Binder design against a transposase family protein from Spartinivicinus

The target is a transposase family protein from Spartinivicinus, possibly a single domain of it.

Target sequence: MYDVDLFSKLLSLEHPWYIPAVHVDEQKRLIYIFIDFKDEAHFSCPICGESCSRYDKRTRKWRHLDTCDFKTYITAMVPRVNCSNHGCHSLMVDWANPRSRFTTSFEERVAEFSERYPIASLSRKFAISWTAVNNIVKRLAQQPNFG

Starting minibinder sequence: GRSRRSRRYRRRFYRFMRRLINRIIERRRRGDSDFAGFTPEDLRIVYEVLESFVEEFGDPELLELFLEAISQ

Computed backbone of the complex, before any changes:
């Protein structure tokens, strides 16, 4: 599948993650990239590293960089593991920071442009809220200076 | 392959890629030089995938359109 191969390479996606499908909505200018993991993948506690059984998997969604004016989203099945010491936790994914709704690539692009554009302009340019831009800029650039 | 499913997939991929390439062309004609948000590395990856498409199907049209779109 050439579309799967294209996005797998654009995302630098590595084992155990793979793309079973890409959906393009040409009318709405949306791209959905679906990511899953291989069933034989090893699971470890994200806190202590000890071997864990898989508890379940849950769907999560991230806003990614636009692809040729198409808004692009990643939807992934993210495993949760059950650690005897730390409880139930979601595994880390390679394309996003914990708890973020944006890919690392998206956040880095926002932070790059924050050197030249005010937050309100970035909000319009990336089509996300002012608060979302401000949080990204503060977290990654650590340079919110108003003094 | 020559299966009905393989031919349908080939047409869907062709249509999708042609739309992306036309989008690059349209933005360039407006004076935008950002390649529709693709980085140089992204463009290299697109080239490699289109090259593989030519190798499998013998149809160079998408690759030729892409090279034209990025050379301007």
């Amino acid at each position: 599948m050439y579309d799967v191969d294209l996005f797998s390479k654009l995302l630098s996606l590595e084992h155990p993650w793979y793309i079973p499908a890409v959906h393009v909505d040409e009318q709405k200018r949306l791209i959905y990239i679906f990511i899953d993991f291989k069933d034989e993948a090893h699971f470890s506690c994200p806190i202590c590293g000890e071997s864990c059984s898989r508890y379940d998997k849950r769907t999560r969604k991230w806003r990614h960089l636009d692809t040729c004016d198409f808004k692009t989203y990643i939807t992934a099945m993210v495993p949760r593991v059950n650690c005897s010491n730390h409880g139930c936790h979601s595994l880390m994914v390679d394309w996003a920071n914990p708890r973020s709704r944006f890919t690392t690539s998206f956040e880095e692009r926002v932070a790059e442009f924050s050197e030249r554009y005010p937050i309100a302009s970035l909000s319009r340019k990336f089509a996300i809220s002012w608060t979302a831009v401000n949080n990204i800029v503060k977290r990654l650039a650590q340079q919110p200076n108003f003094g | 392959g020559r299966s009905r499913r393989s031919r349908r997939y080939r047409r869907r991929f062709y249509r999708f890629m042609r739309r992306l390439i036309n989008r690059i062309i349209e933005r360039r004609r407006r004076g935008d030089s950002d390649f529709a948000g693709f980085t140089p590395e992204d463009l290299r990856i697109v080239y490699e995938v289109l090259e593989s498409f030519v190798e499998e199907f013998g149809d160079p049209e998408l690759l030729e359109l892409f090279l034209e779109a990025i050379s301007q």

Nothing here has been tested in an assay, so every structure and every effect on binding is a model's prediction.

The first step mutates Glu56 to Val in the binder's second helix, where the glutamate hydrogen-bonds to the target's Tyr2 and packs against it. Predicted binding is reduced. Valine only grazes Tyr2, and the backbone hydrogen bond between binder Ser52 and Tyr2 also disappears. A short, nonpolar side chain probably cannot hold this end of the target in place.

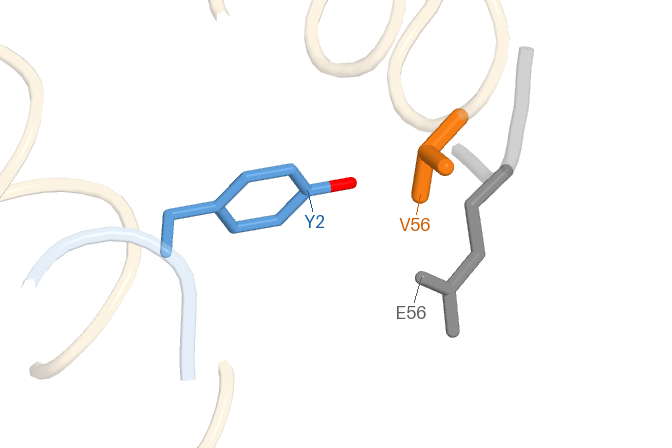
Glu56 to Val beside target Tyr2, with the old side chain in gray, the new one in orange and the target in blue. Each close-up shows one of several predicted models, with close polar atoms joined by dashes; the text follows the consensus of the predictions, so the two can differ.

The next step tries Glu56 to Ile, replacing the same contacts with target Tyr2. The variant is inferior by the score, and the starting design remains the parent sequence. Isoleucine hardly reaches Tyr2, and binder Ala36 and Phe38 leave target Cys68, with Phe38 picking up Leu10. An extra carbon apparently does not make up for the missing hydrogen bond.

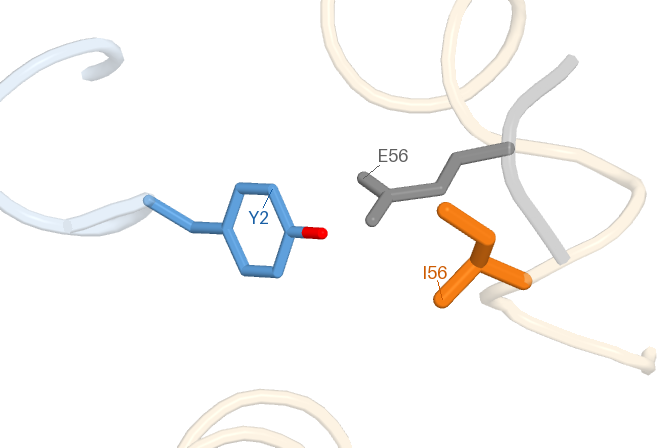
Glu56 to Ile near target Tyr2, with the old binder laid onto the new pose.

Four mutations follow together: Tyr9 to Ile, Phe13 to Tyr, Val46 to Leu and Glu56 to Asn. In the first helix, Tyr9 packs on target Met1 and Tyr2 and hydrogen-bonds to the backbone of Tyr2 and Asp3, while Phe13 lies against Tyr2 and Asp3. Val46 brushes target Leu6, and Glu56 holds Tyr2. The set is predicted to weaken binding greatly and is dropped. No reliable pose emerges, so no mutation can be singled out, although three of them alter residues around Tyr2.

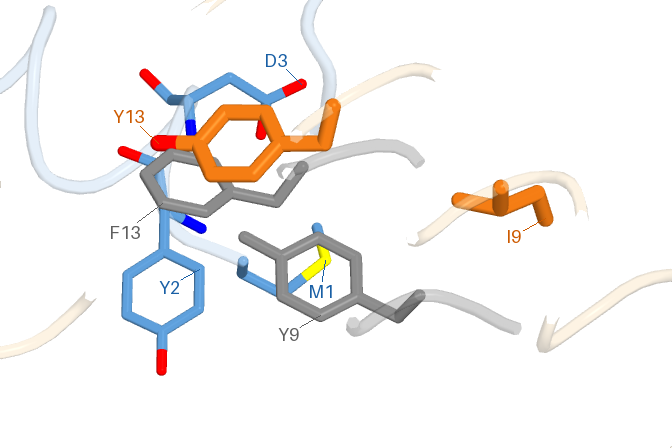
Phe13 to Tyr and Tyr9 to Ile, with target Met1, Tyr2 and Asp3.

Phe13 to Lys then changes only the ring lying against target Tyr2 and Asp3. Predicted binding is improved, and this becomes the parent sequence. Lysine forms a salt bridge with Asp3, packs on Met1 and Asp3, and hydrogen-bonds to the backbone of target Val22. Binder Met17 gains contact with Tyr2 and Asp3, though a few packing contacts elsewhere are lost. Pairing a positive charge with the aspartate is the likely benefit.

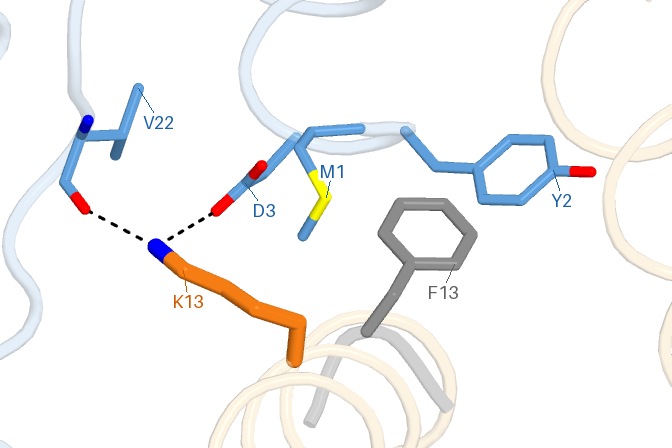
Phe13 to Lys, with target Met1, Tyr2, Asp3 and Val22.

One turn along the helix, Phe16 to Leu replaces a ring that packs on target Asp3, Val24 and Ile31. The result is far inferior by the score and is not kept. Leucine touches Val24 and Glu26 but misses Ile31, and binder Leu20 and Arg27 lose target Thr67 and Cys68, respectively. With Lys13 present and the binder in this pose, the smaller side chain seems to leave a hydrophobic patch underfilled.

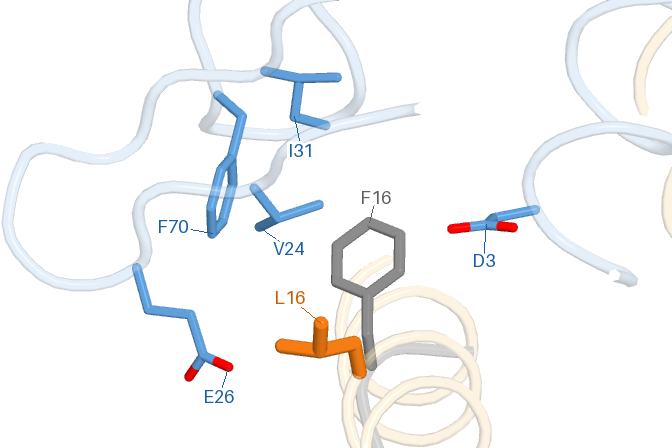
Phe16 to Leu, with target Asp3, Val24, Glu26, Ile31 and Phe70.

The next step combines Phe38 to Gln, Ser52 to Asn and Glu56 to Gly. Phe38, in the loop between the binder's helices, packs on target Leu10, and the other two make hydrogen bonds with Tyr2. Predicted binding is sharply reduced, so the parent sequence stays. Gln38 finds hydrogen bonds with target Cys68 and Arg109, but Asn52 barely meets Tyr2 and Gly56 has no stable contact. The loosened hold on Tyr2 fits the earlier results at position 56, though its share of the loss is not isolated.

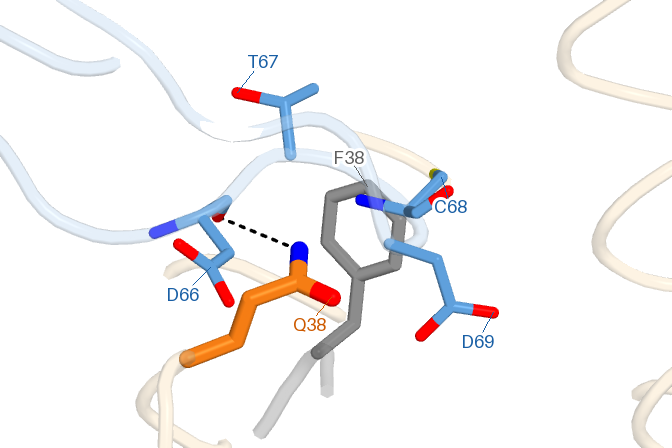
Phe38 to Gln near target Asp66, Thr67, Cys68 and Asp69, with the old binder laid onto the new pose.

Lys13 to Leu, Leu20 to Phe, Phe35 to Trp and Phe53 to Leu come next. Lys13 makes the salt bridge with target Asp3, Leu20 packs on Thr67 and Cys68, and Phe53 on Tyr2. Phe35, in the binder's loop, sits among target Phe113, Tyr117, Lys125 and Phe126. The combination is predicted to weaken binding substantially and is discarded. The pose shifts, with Leu13 on Asp3 and Leu6, Phe20 on Cys68 alone, and Leu53 off the target. Trp35 keeps a backbone hydrogen bond with Arg109 but loses the aromatic cluster. It may be too bulky there, but the lost salt bridge and Tyr2 packing could matter as much.

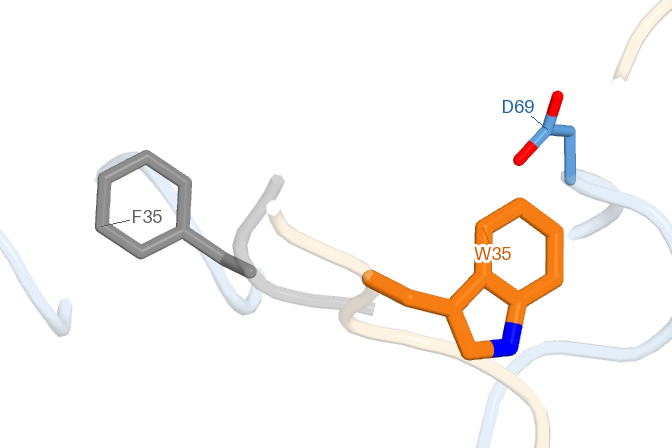
Phe35 to Trp with target Asp69, the old binder laid onto the new pose.

Another step makes Lys13 to Phe, Phe16 to Leu, Val46 to Ile and Asp59 to Glu. Lys13 pairs with target Asp3, Phe16 covers Asp3, Val24 and Ile31, Val46 packs on Leu6, and Asp59 has no steady partner. This variant is superior by the score and becomes the parent sequence. In a shifted pose, Phe13 packs on Tyr2, Asp3 and Leu6, Leu16 reaches Phe7, and binder Arg19 gains Phe70. Ile46 only skims Leu6 and Leu10, and Glu59 stays free. Leu16 was costly by itself, so its effect seems to depend on its neighbours and the pose, and no single mutation can take the credit.

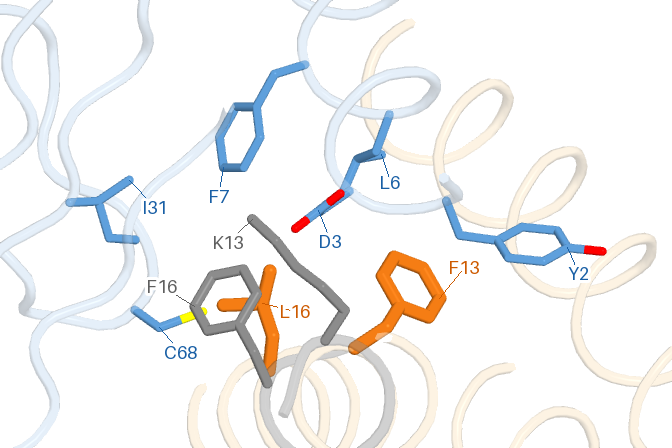
Lys13 to Phe and Phe16 to Leu, with target Tyr2, Asp3, Leu6, Phe7, Ile31 and Cys68, the old binder laid onto the new pose.

Tyr9 to Arg replaces a ring that now packs only on target Met1. Predicted binding is greatly reduced, and the mutation is set aside. Arginine makes no lasting contact, and the binder adopts a different pose. The tyrosine may help set the orientation in this sequence, but one lost contact hardly explains so large an effect.

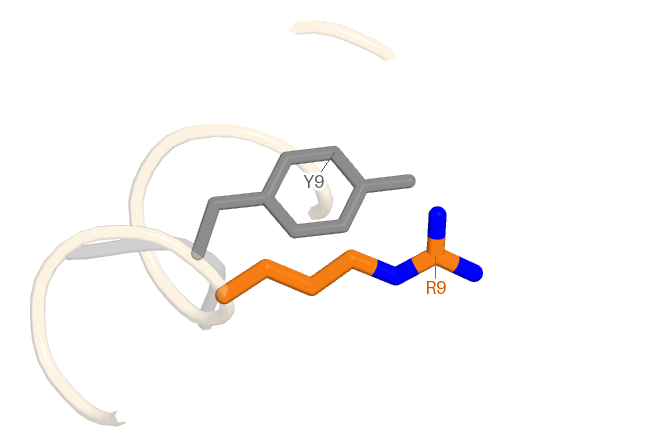
Tyr9 to Arg, with the old binder laid onto the new pose and no target residue near enough to draw.

Phe13 to Trp, Arg15 to Tyr and Val49 to Ser are tried together. Phe13 packs on target Tyr2, Asp3 and Leu6, Arg15 forms a salt bridge with Glu26, and Val49 packs on Tyr2 and Leu6. The step is predicted to weaken binding, leaving the parent sequence in place. Trp13 keeps the same partners, but Tyr15 has none and Ser49 scarcely touches Leu6. As the pose shifts, binder Ser52, Phe53 and Phe57 all release Tyr2. These losses probably outweigh gains such as a hydrogen bond from binder Tyr9 to target Asp3.

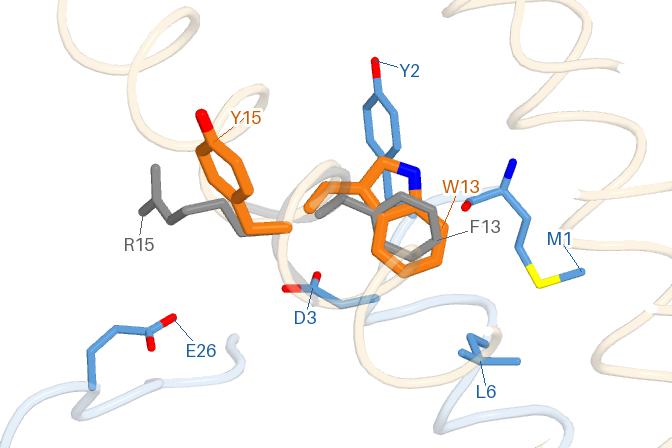
Phe13 to Trp and Arg15 to Tyr, with target Met1, Tyr2, Asp3, Leu6 and Glu26.

The following step joins Tyr9 to Arg, Arg23 to Trp and Glu51 to Lys. Tyr9 rests on target Met1, Arg23 in the first helix forms a salt bridge with Asp69, and Glu51 makes no steady contact. Predicted binding is improved, and all three enter the parent sequence. Trp23 packs on Cys68 and Asp69, while binder Arg19 switches its salt bridge from Glu26 to Asp69, and binder Asp34 gains one with Arg116. Arg9 and Lys51 do not engage the target. A broad ring on the target's loop, with Arg19 taking over the charge pairing, is a plausible explanation, though untested alone. Arg9, so damaging by itself, is tolerated in this company.

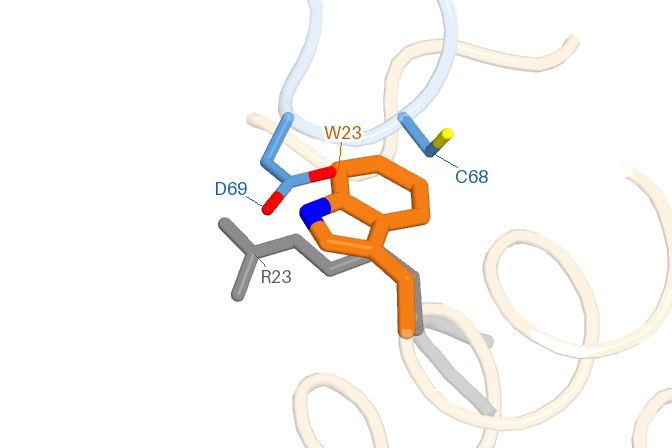
Arg23 to Trp, with target Cys68 and Asp69.

Leu16 to Tyr changes a side chain that now packs on target Phe70. The variant is far inferior by the score and is dropped. Tyrosine contacts Val24 instead, and binder Arg19 loses its packing on target Arg29. Since phenylalanine served here earlier, a ring as such is unlikely to be the problem. The hydroxyl, or the extra bulk in the current pose, may fit poorly.

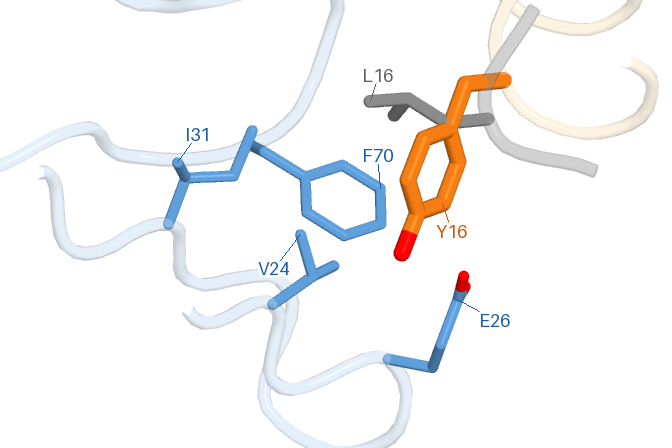
Leu16 to Tyr, with target Val24, Glu26, Ile31 and Phe70.

Next come Arg15 to Ala, Leu16 to Glu, Trp23 to Phe and Asp34 to Tyr. Arg15 pairs with target Glu26, Leu16 packs on Phe70, and Trp23 on Cys68 and Asp69. Asp34, in the binder's loop, has the salt bridge with Arg116 and a hydrogen bond to Tyr117. Predicted binding is much reduced, and none is kept. Phe23 preserves the packing, but Ala15 loses contact, Tyr34 only grazes target Glu112, and Glu16 sits near the like-charged Asp3. Binder Arg19 also swings from Asp69 back to Glu26. Lost charge pairs and new repulsion probably both contribute.

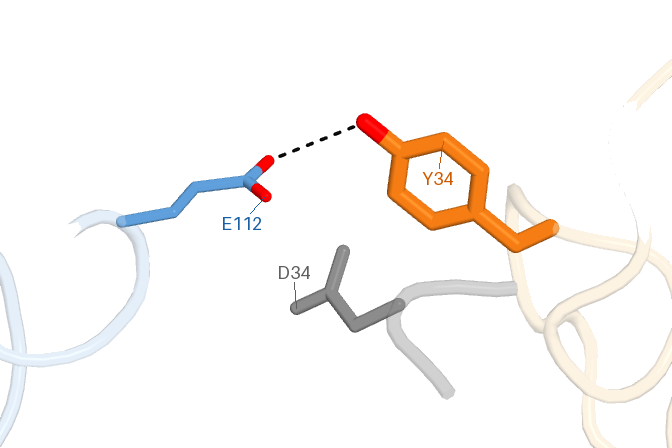
Asp34 to Tyr near target Glu112, with the old binder laid onto the new pose.

Ile45 to Ser shortens a side chain in the second helix that packs on target Lys9 and Leu10. Predicted binding is essentially unchanged, and the parent sequence keeps isoleucine. Serine still touches Lys9, while binder Ile46 gains Leu6 and Val49 gains Tyr2 and Asp5. These neighbours may compensate for the lost Leu10 contact.

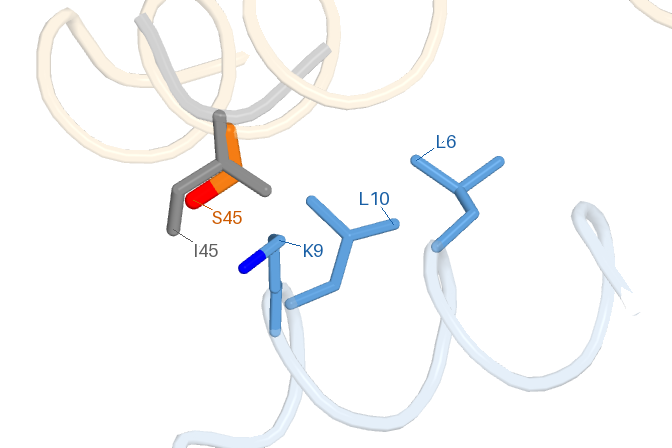
Ile45 to Ser, with target Leu6, Lys9 and Leu10.

Phe35 to Tyr, Asp42 to Phe and Ile45 to Phe are then made at once. Phe35 packs on target Phe113, Lys125 and Phe126, Asp42 on Leu10, and Ile45 on Lys9 and Leu10. The set is predicted to weaken binding severely and is rejected. No dependable pose is found. Two new rings beside Leu10 could crowd the interface, but there are no contacts to confirm it.

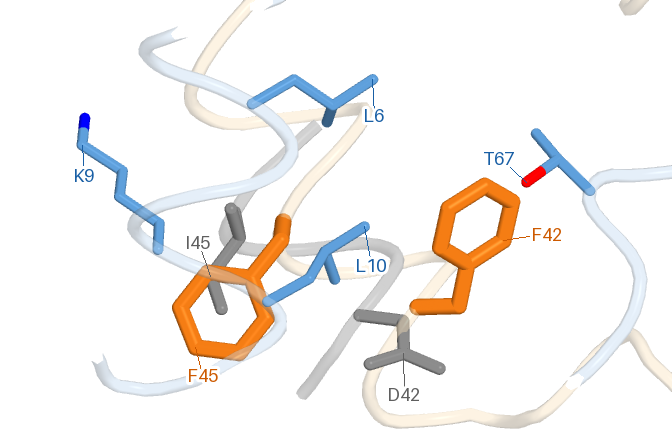
Ile45 to Phe and Asp42 to Phe, with target Leu6, Lys9, Leu10 and Thr67.

Arg12 to Ser, Phe35 to Tyr and Asp42 to Gln form the next step. Arg12 lightly touches target Val24 and Glu26, Phe35 sits on Phe113, Lys125 and Phe126, and Asp42 on Leu10. The score is about level, and the parent sequence stands. Tyr35 keeps the packing and adds a backbone hydrogen bond with target Arg109, Gln42 stays on Leu10, and Ser12 grazes Glu26. Binder Asp34 loses its salt bridge with Arg116, while Val49 gains Tyr2. Tyrosine thus appears acceptable at 35, which points to the phenylalanines at 42 and 45 as the likelier trouble in the previous step.

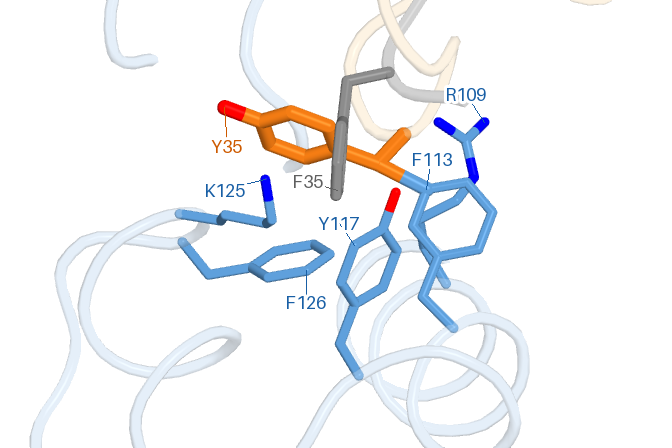
Phe35 to Tyr, with target Arg109, Phe113, Tyr117, Lys125 and Phe126.

The best design overall is the parent sequence from the step that introduced Trp23. It differs from the start by Tyr9 to Arg, Phe16 to Leu, Arg23 to Trp, Val46 to Ile, Glu51 to Lys and Asp59 to Glu, with position 13 back at phenylalanine. It is far superior to the start by the score, and its interface is predicted with confidence.

Final sequence: GRSRRSRRRRRRFYRLMRRLINWIIERRRRGDSDFAGFTPEDLRIIYEVLKSFVEEFGEPELLELFLEAISQ

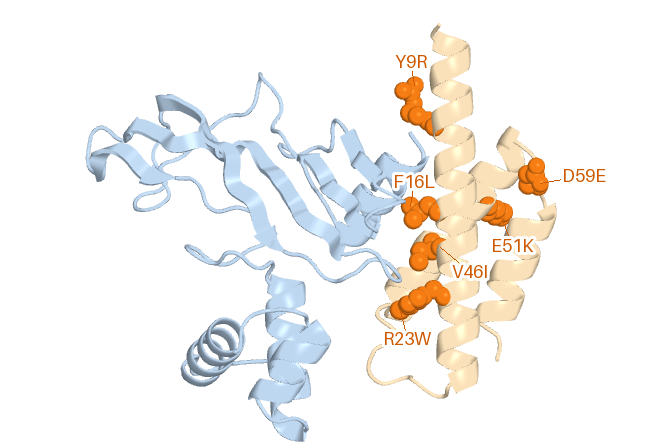
The whole final complex, with the target in pale blue, the binder in pale orange and side chains that differ from the start as orange spheres.

The predictions favor a binder that surrounds the target's Tyr2, with rings at binder positions 13, 53 and 57 and hydrogen bonds from Ser52 and Glu56. Glu56 has the most direct support, since valine and isoleucine each reduce predicted binding. Lysine is an alternative at 13, pairing with target Asp3 when Phe16 is present. Along target Leu6, Lys9 and Leu10, modest side chains at binder positions 42, 45 and 49 suffice, and adding rings at both 42 and 45 looks risky.

On the first helix, the favored arrangement has Arg15 paired with target Glu26, Arg19 with Asp69, and Trp23 lying on Cys68 and Asp69. Position 16 does best as a hydrophobic residue matched to the pose, and tyrosine or an acid there is best avoided. In the binder's loop, the predictions favor phenylalanine or tyrosine at 35 against target Phe113, Lys125 and Phe126, with Asp34 facing Arg116 and Tyr117, whereas tryptophan at 35 appears only in a much poorer design. Much of this evidence comes from grouped mutations, and Leu16 and Arg9 each fare badly alone yet belong to the best design, so these preferences should be rechecked whenever the neighbours or the pose change.